A phenylalanine projects from a helix of the target, a SiaC family regulatory phosphoprotein domain-containing protein from Cytophagales. Glutamines flank its ring, and an acidic helix runs nearby. The binder modelled against this site was an antibody Fv, numbered here sequentially along each chain.

Target sequence: MNSLYIDKETYTPFIHFNTTNNHFQISGESSSEDSNNFYNPVLTWLDNYLANDRRSIKFDIYISYYNTHSSQVVFQILDKMNSHAMKQHVSVDVNWHVGILDVDMKEDGEDFKEDFTALKFNILETQEA

Starting Fv: VH: QVQLQQSDAELVKPGASVKISCKASGYTSKALLIHWAKQKPEQGLEWIGYIGSKYGLTKYNEKFKGKATLTADKSSSTAYMQLNSLTSEDSAVYFCKRYTNDHWGQGTTLTVSS VL: DIQMTQSPASLSVSVGETVTITCRASENIYDELAWYQQKQGKSPQLLVYAGDVLKDGVPSRFSGSGSGTQYSLKINSLQSEDFGSYYCQHSHGLIWTFGGGTRLEIK

Predicted complex (target, then binder):
Amino acid sequence: MNSLYIDKETYTPFIHFNTTNNHFQISGESSSEDSNNFYNPVLTWLDNYLANDRRSIKFDIYISYYNTHSSQVVFQILDKMNSHAMKQHVSVDVNWHVGILDVDMKEDGEDFKEDFTALKFNILETQEA
Amino acid sequence: QVQLQQSDAELVKPGASVKISCKASGYTSKALLIHWAKQKPEQGLEWIGYIGSKYGLTKYNEKFKGKATLTADKSSSTAYMQLNSLTSEDSAVYFCKRYTNDHWGQGTTLTVSS
Amino acid sequence: DIQMTQSPASLSVSVGETVTITCRASENIYDELAWYQQKQGKSPQLLVYAGDVLKDGVPSRFSGSGSGTQYSLKINSLQSEDFGSYYCQHSHGLIWTFGGGTRLEIK
Repeated sequence: MNSLYIDKETYTPFIHFNTTNNHFQISGESSSEDSNNFYNPVLTWLDNYLANDRRSIKFDIYISYYNTHSSQVVFQILDKMNSHAMKQHVSVDVNWHVGILDVDMKEDGEDFKEDFTALKFNILETQEA
Repeated sequence: QVQLQQSDAELVKPGASVKISCKASGYTSKALLIHWAKQKPEQGLEWIGYIGSKYGLTKYNEKFKGKATLTADKSSSTAYMQLNSLTSEDSAVYFCKRYTNDHWGQGTTLTVSS
Repeated sequence: DIQMTQSPASLSVSVGETVTITCRASENIYDELAWYQQKQGKSPQLLVYAGDVLKDGVPSRFSGSGSGTQYSLKINSLQSEDFGSYYCQHSHGLIWTFGGGTRLEIK
């Protein structure tokens, strides 16, 4: 399958799921009121890709803010990653990048880590400009 | 040890309302996705809906819209299901379950009797 | 909505026999399917998730298989403690649909 590439927009994040090296990235803000239309193709792409891919995945997540619907989509994406790790017996390394002062996003990362125990889930604190 | 503890059995009259609780313990996280299901005596399981306790986001089986209302209290890690305008058809065992783990509540028996 | 058709509705079998229970989804559920066992008066207990991954602690005589729209649970060399009800359930899109159930009874 071709890689998934979506340019960042004002209310939707940058997405690059690179099928050559299985390096997946989401970065930016996810605050669109039309989040289902943005994410449904992403979820469908993942369903089709993971049905046939058996390799390890490295997933870097740099979400600075997300609304309620986006947080539940991120939950669904991580659930698919967790299932991939368990079903294919491969490593899925998830790096959850948070600003050092972003207590809410750090808490969300800890919540996801507790939910998805088959992932190698790392919460990485960074200093934001 | 992770647990989902549901409220005690209820005996109520037709037309009343009831609120069933599902308290999660043994997690360090208070952000839970809780599903609810109905099971009439010696019958199958029927999905009611879910609630995400952190933000209160809900989804309902269309059959239960207007019958069930799902709420949550993130600070106490407790999900609630209110059932309104009760009839004998609402007599069942109701289960809560966390989405990501095999942790079902013990069930709450509701008996609607005139 | 995705429909789940589970068969058979009931089986009467003897200890030591092998049984197969099937579920068909009305559309692709991408292995987002679980199998549960339920004893009378108890909560359901997970046996298999992701279509074919056996939960830790579940006896190896249980196995799940299938993909796409067709899934099966197989119980080899049935034991007396295996009698009860069995349900499949999809979780695609965080929406749940249960199969109608299979009651497994002693012949």

Every structure and binding outcome described here came from computation rather than experiment.

At the start, heavy-chain Leu33, Tyr99 and Thr100 and light-chain Leu94 surrounded that ring, target Phe75. Heavy-chain loops also met the target's acidic Asp108, Asp111, Glu114 and Asp115, while light-chain carboxylates paired with target Lys80 and Lys87. Each variant was built on and compared with the best design so far, called the reference, and its substitutions were carried forward only if it replaced that design.

## Variant 1

With heavy-chain Y27V and light-chain Y30I/D31I, predicted engagement with the target faded sharply. Light-chain Tyr30 had rested on target Asp47 and hydrogen-bonded to Asn48, and light-chain Asp31 had formed a salt bridge with target Lys87. Heavy-chain Tyr27 had only grazed target Glu114. Isoleucine can supply neither polar interaction, a plausible cause, although the new complex could not be modelled with confidence.

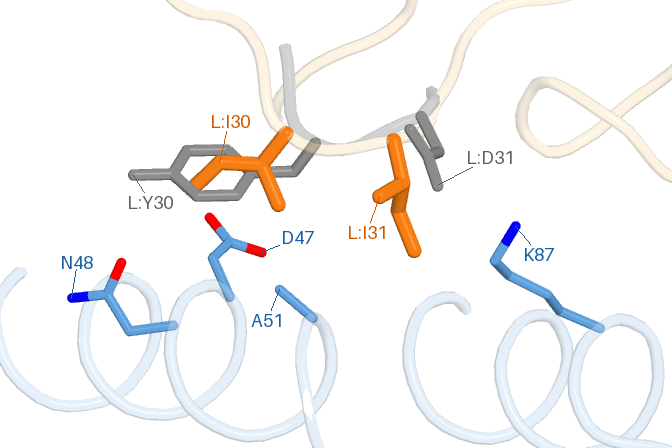
Light-chain Y30I/D31I, with old side chains in gray, new ones in orange, and target Asp47, Asn48, Ala51 and Lys87 in blue. Only one of the repeated predictions is pictured each time, with dashes for its possible hydrogen bonds; the description keeps to bonds found in a majority of the models.

## Variant 2

In the variant carrying heavy-chain Y50H and light-chain Y49P, the modelled interaction was weakened. Heavy-chain Tyr50 had packed against and hydrogen-bonded to target Gln72, which the shorter histidine scarcely reached. In the light-chain framework, proline gave up the tyrosine's contact with target Met86. The neighbouring light-chain Ala50 also lost its backbone hydrogen bond to target Lys87, perhaps because proline restricts the backbone.

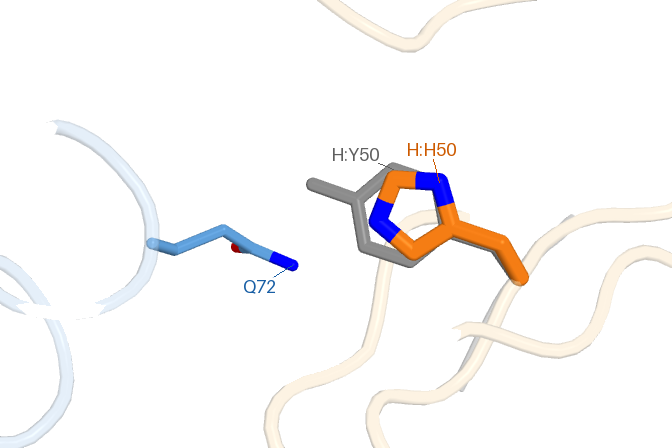
Heavy-chain Y50H beside target Gln72.

## Variant 3

With heavy-chain T28K/L57F in place, the binder was predicted to roughly match the reference. Lys28 kept the backbone hydrogen bond to target Glu114 but lost the one made by threonine's side chain. In CDR-H2, Phe57 covered target Thr68, His69 and Gln72 as leucine had, which may explain why little changed.

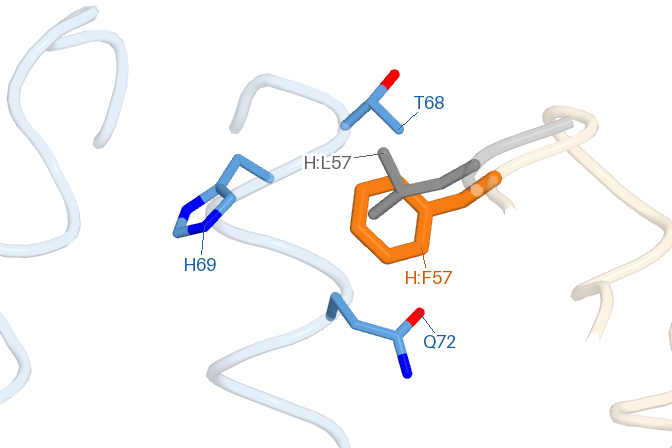
Heavy-chain L57F with target Thr68, His69 and Gln72.

## Variant 4

For heavy-chain R98Q/Y99L with light-chain D52N, computed engagement fell steeply. Salt bridges from heavy-chain Arg98 to target Asp115 and from light-chain Asp52 to target Lys87 disappeared. Heavy-chain Tyr99 had lain against target Phe75 and hydrogen-bonded to Asp79, whereas the leucine met target Met1 and Asn48 in a different binding pose. Removing these polar anchors together probably undermined the original orientation.

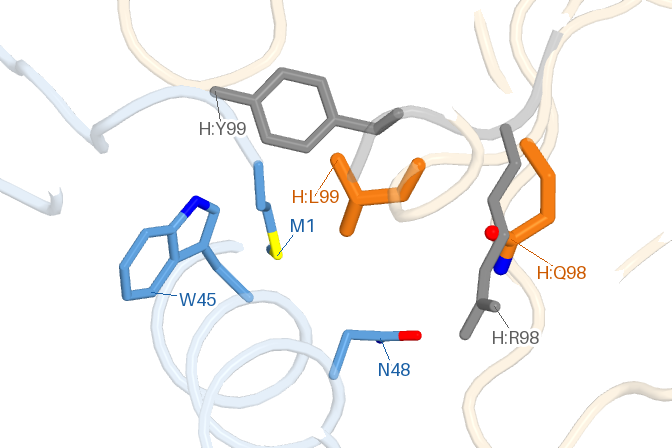
Heavy-chain R98Q/Y99L with target Met1, Trp45 and Asn48, the old binder superimposed on the new pose.

## Variant 5

In the light-chain D31E/E32N variant, the predicted interaction was weakened. Glu31 preserved the salt bridge to target Lys87 but no longer packed against it. Asn32 removed a negative charge from the vicinity of target Asp47 and Asp79, but also forfeited the salt bridge to target Lys80. The relief of repulsion apparently did not repay the losses.

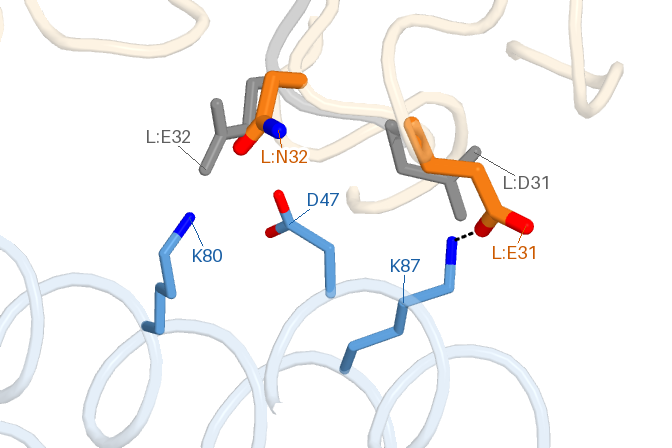
Light-chain D31E/E32N with target Asp47, Lys80 and Lys87.

## Variant 6

With heavy-chain Y55F/Y99H and light-chain Y30F in place, the binder was predicted to outbind the reference, and it became the new one. Heavy-chain Phe55 stayed against target Ser71, losing tyrosine's contact with Thr68 and hydrogen bond to Asp108. Heavy-chain His99, a smaller polar ring, still touched target Phe75 and bonded to Asp79. Light-chain Phe30 lay on target Asp47 and Asn48 without the former hydrogen bond.

Elsewhere, heavy-chain Leu32 settled onto target Phe75 and Asp111, and light-chain Glu32 no longer sat close to target Asp79. Better packing and less repulsion may have produced the gain, but no single substitution could be credited.

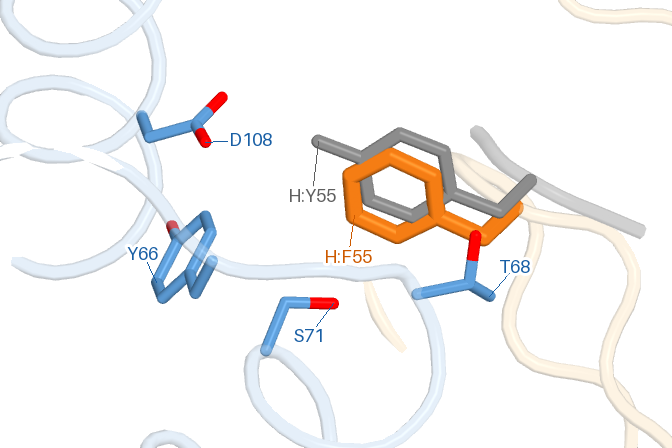
Heavy-chain Y55F with target Tyr66, Thr68, Ser71 and Asp108.

## Variant 7

For heavy-chain S29M with light-chain V53S/H92Y, predicted engagement remained about steady. Heavy-chain Met29 exchanged serine's hydrogen bonds to target Asp111 and Glu114 for packing against Glu114. Light-chain Ser53 largely lost valine's contact with target Lys87, while light-chain Tyr92 bonded to target Asp47, which histidine had only brushed. Gains and losses may have cancelled.

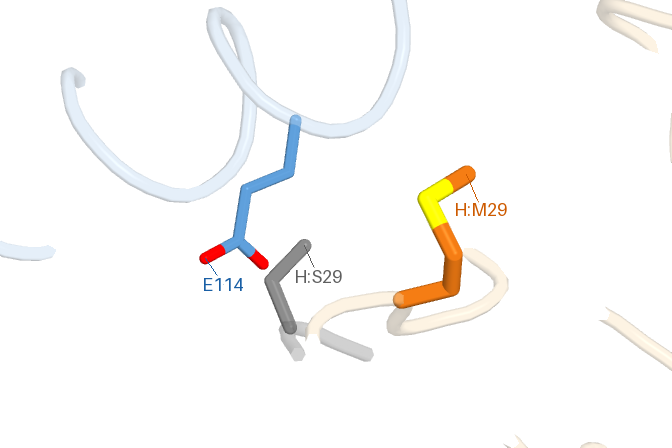
Heavy-chain S29M with target Glu114, the old binder superimposed on the new pose.

## Variant 8

In the variant carrying heavy-chain T28K/L32G and light-chain L94G, the computed interaction was weakened. Heavy-chain Lys28 retained the backbone bond to target Glu114. Heavy-chain Gly32 gained one to target Asp115 but surrendered leucine's packing against Phe75, Asp111, Phe112 and Asp115. Light-chain Gly94 lost contact with target Phe75 and Gln76. Stripping nonpolar bulk from around the central ring was a likely cost.

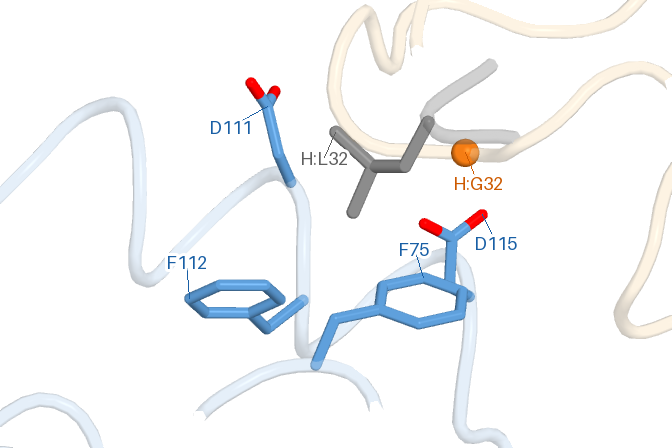
Heavy-chain L32G with target Phe75, Asp111, Phe112 and Asp115.

## Variant 9

With heavy-chain S29Y and light-chain L94E in place, the binder was predicted to underperform the reference. Heavy-chain Tyr29 lost serine's hydrogen bonds to the acidic helix. Light-chain Glu94 bonded to target Gln72, but left Phe75 and brought its charge near target Asp79. Since methionine had been tolerated at heavy-chain position 29, the glutamate was the likelier liability, though it was not tested alone.

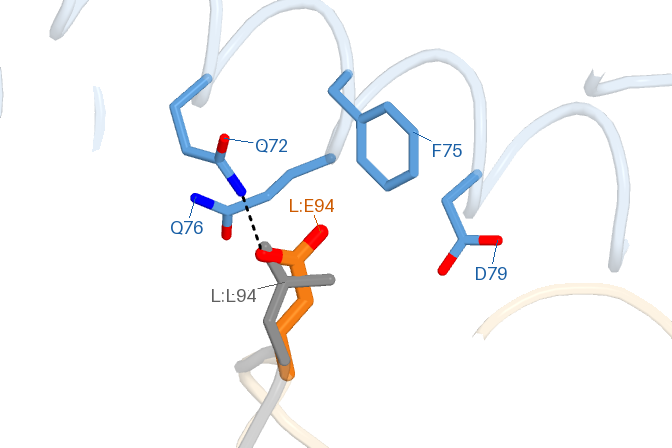
Light-chain L94E with target Gln72, Phe75, Gln76 and Asp79.

## Variant 10

The heavy-chain T28R/L57N/R98H variant's modelled engagement stayed roughly level. Arg28 kept the backbone bond to target Glu114. Asn57 lost leucine's contact with target His69 but hydrogen-bonded to Gln72. In CDR-H3, His98 replaced the salt bridge to target Asp115 with a hydrogen bond, suggesting that a full positive charge was dispensable there.

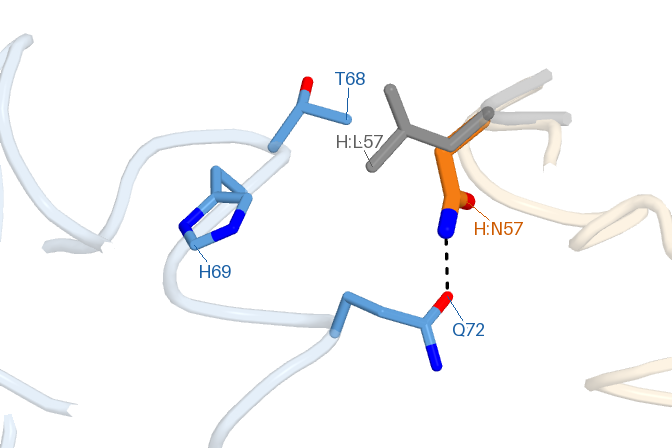
Heavy-chain L57N with target Thr68, His69 and Gln72.

## Variant 11

In the variant carrying heavy-chain G52D and light-chain G93I, the predicted interaction was weakened. Heavy-chain Asp52 hydrogen-bonded to target Gln72 where glycine had made no lasting contact, and light-chain Ile93, like its predecessor, only skimmed target Gln76. Heavy-chain Leu32 meanwhile left target Phe75 and Asp111. Desolvating a carboxylate or losing glycine's flexibility could have outweighed the new bond, but the contacts did not settle the cause.

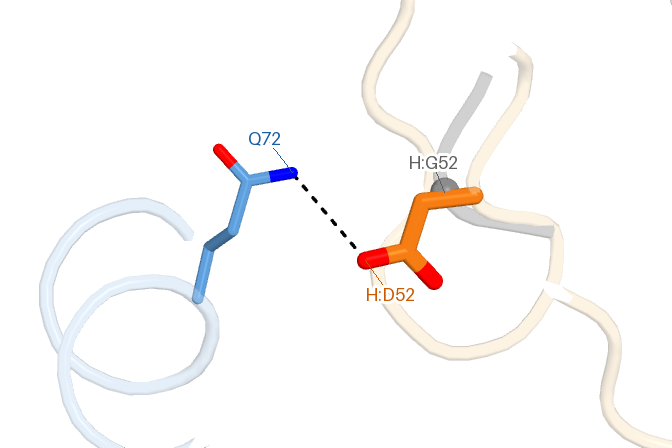
Heavy-chain G52D beside target Gln72.

## Variant 12

With heavy-chain Y27D/F55Y and light-chain L94I in place, the binder was expected to bind about as well as the reference. Heavy-chain Asp27 lost only a marginal contact with target Glu114. The restored heavy-chain Tyr55 touched target Thr68 as well as Ser71, so either ring seemed acceptable. Light-chain Ile94 preserved leucine's packing against target Phe75 and Gln76 and extended it to Asp79.

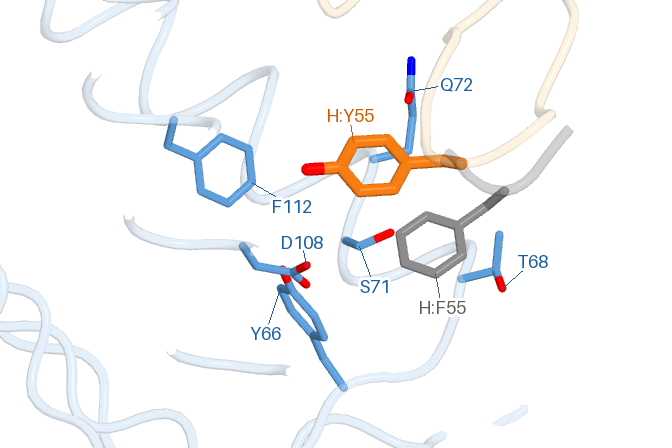
Heavy-chain F55Y with target Tyr66, Thr68, Ser71, Gln72, Asp108 and Phe112.

## Variant 13

The heavy-chain G52L/L57F variant's predicted engagement intensified, and it became the reference. Leu52 packed against target Ser71, Gln72 and Phe75, a surface glycine had not reached, while Phe57 kept leucine's contacts with target Thr68, His69 and Gln72. Heavy-chain Leu32 withdrew from target Phe75 and Asp111, and heavy-chain Ser29 gained bonds to target Asp115 and the Asp111 backbone.

Because L57F had appeared in a neutral variant, the added nonpolar bulk at position 52 was the more probable source of the gain. The two substitutions may also have cooperated.

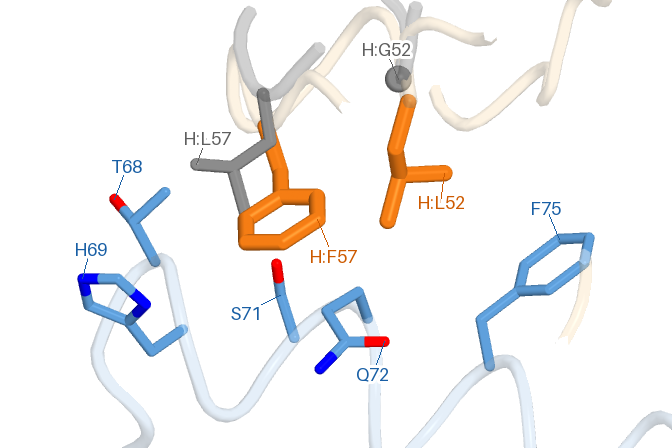
Heavy-chain G52L/L57F with target Thr68, His69, Ser71, Gln72 and Phe75.

## Variant 14

In the variant carrying heavy-chain L33K/R98G and light-chain Y49L, the modelled interaction was weakened. Heavy-chain Gly98 lost the salt bridge to target Asp115, and heavy-chain Lys33 took it up while still touching target Phe75. Light-chain Leu49 maintained contact with target Met86. The relocated bridge may have been a poor exchange because it put a charged side chain beside the aromatic ring.

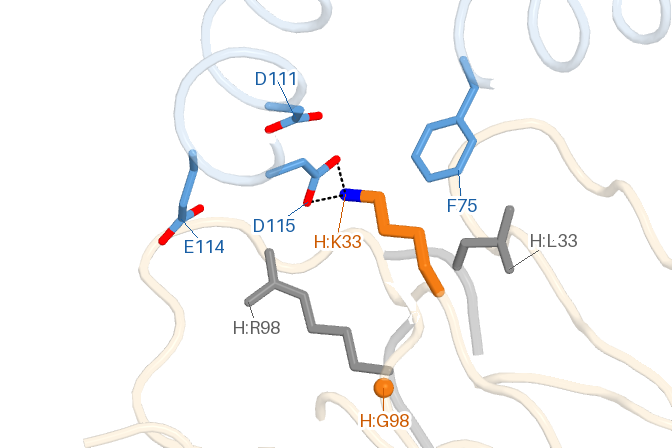
Heavy-chain L33K/R98G with target Phe75, Asp111, Glu114 and Asp115.

## Variant 15

With heavy-chain S29A/F57I and light-chain F30I in place, predicted binding fell short of the reference. Heavy-chain Ala29, lacking a hydroxyl, kept none of serine's contacts with target Asp111, Glu114 and Asp115. Heavy-chain Ile57 no longer reached target His69, and light-chain Ile30 lost target Asp47 and Asn48. The branched side chains probably covered these surfaces less well than flat rings, although the three effects could not be separated.

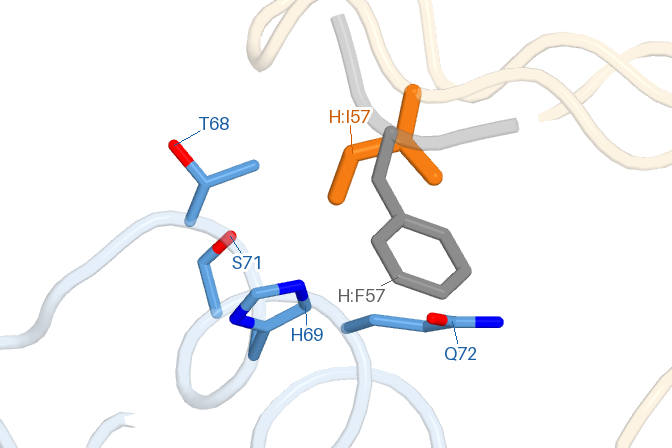
Heavy-chain F57I with target Thr68, His69, Ser71 and Gln72.

## Variant 16

The heavy-chain Y27R/S29D/R98Y variant's computed engagement remained about steady. Neither Arg27 nor Asp29 held a contact with the target, so serine's hydrogen bonds were lost. Tyr98, however, packed against and hydrogen-bonded to target Asp115 in place of arginine's salt bridge, and heavy-chain Leu32 returned to target Phe75, Asp111 and Phe112. This packing may have compensated.

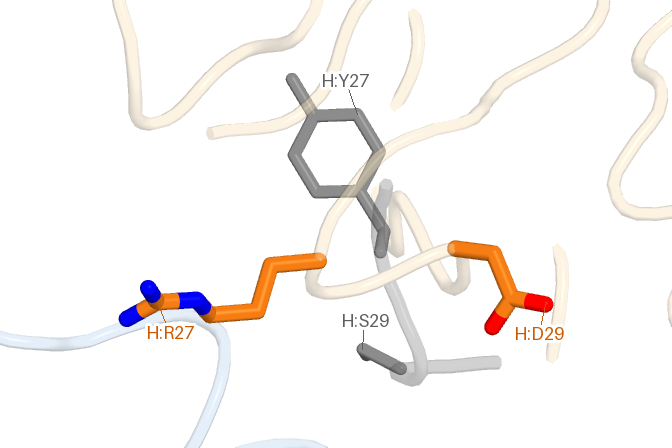
Heavy-chain Y27R/S29D, the old binder superimposed on the new pose, with no target residue near enough to be drawn.

## What the predictions favored

The best design was variant 13, which carried heavy-chain G52L/Y55F/L57F/Y99H and light-chain Y30F and was predicted to bind far better than the starting Fv.

Final Fv: VH: QVQLQQSDAELVKPGASVKISCKASGYTSKALLIHWAKQKPEQGLEWIGYILSKFGFTKYNEKFKGKATLTADKSSSTAYMQLNSLTSEDSAVYFCKRHTNDHWGQGTTLTVSS VL: DIQMTQSPASLSVSVGETVTITCRASENIFDELAWYQQKQGKSPQLLVYAGDVLKDGVPSRFSGSGSGTQYSLKINSLQSEDFGSYYCQHSHGLIWTFGGGTRLEIK

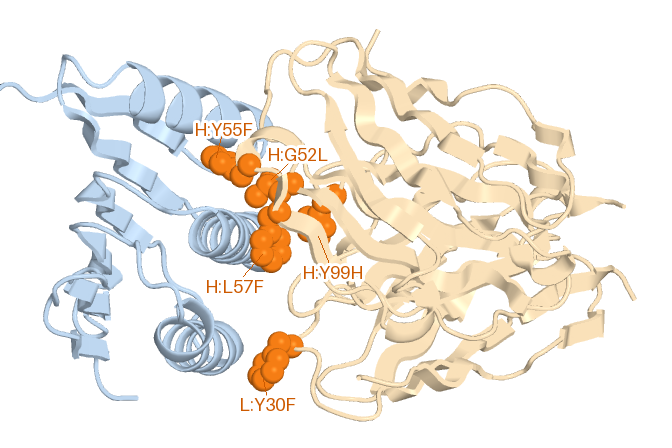
The whole final complex, with the target in pale blue, the binder in pale orange, and side chains that differ from the start as orange spheres.

Because substitutions always came in groups, preferences at single positions remained inferences. The predictions favored a largely nonpolar collar around target Phe75: leucine at heavy-chain positions 33 and 52, heavy-chain Thr100, and leucine or isoleucine at light-chain position 94. Heavy-chain position 99 suited a ring that could also hydrogen-bond to target Asp79. Aromatic residues served at heavy-chain position 55 and light-chain position 30, while heavy-chain position 57 accepted phenylalanine, leucine or asparagine.

Around this core, the predictions favored arginine, histidine or tyrosine at heavy-chain position 98 to bond with target Asp115, and carboxylates at light-chain positions 31, 32 and 52 to pair with target Lys80 and Lys87. Heavy-chain positions 27 to 29 were more forgiving. The changes to avoid were those that accompanied weaker predicted binding: charge or a new glycine in the collar, isoleucine at light-chain position 30, a side chain at heavy-chain position 98 that failed to reach Asp115, and loss of the light-chain salt bridges.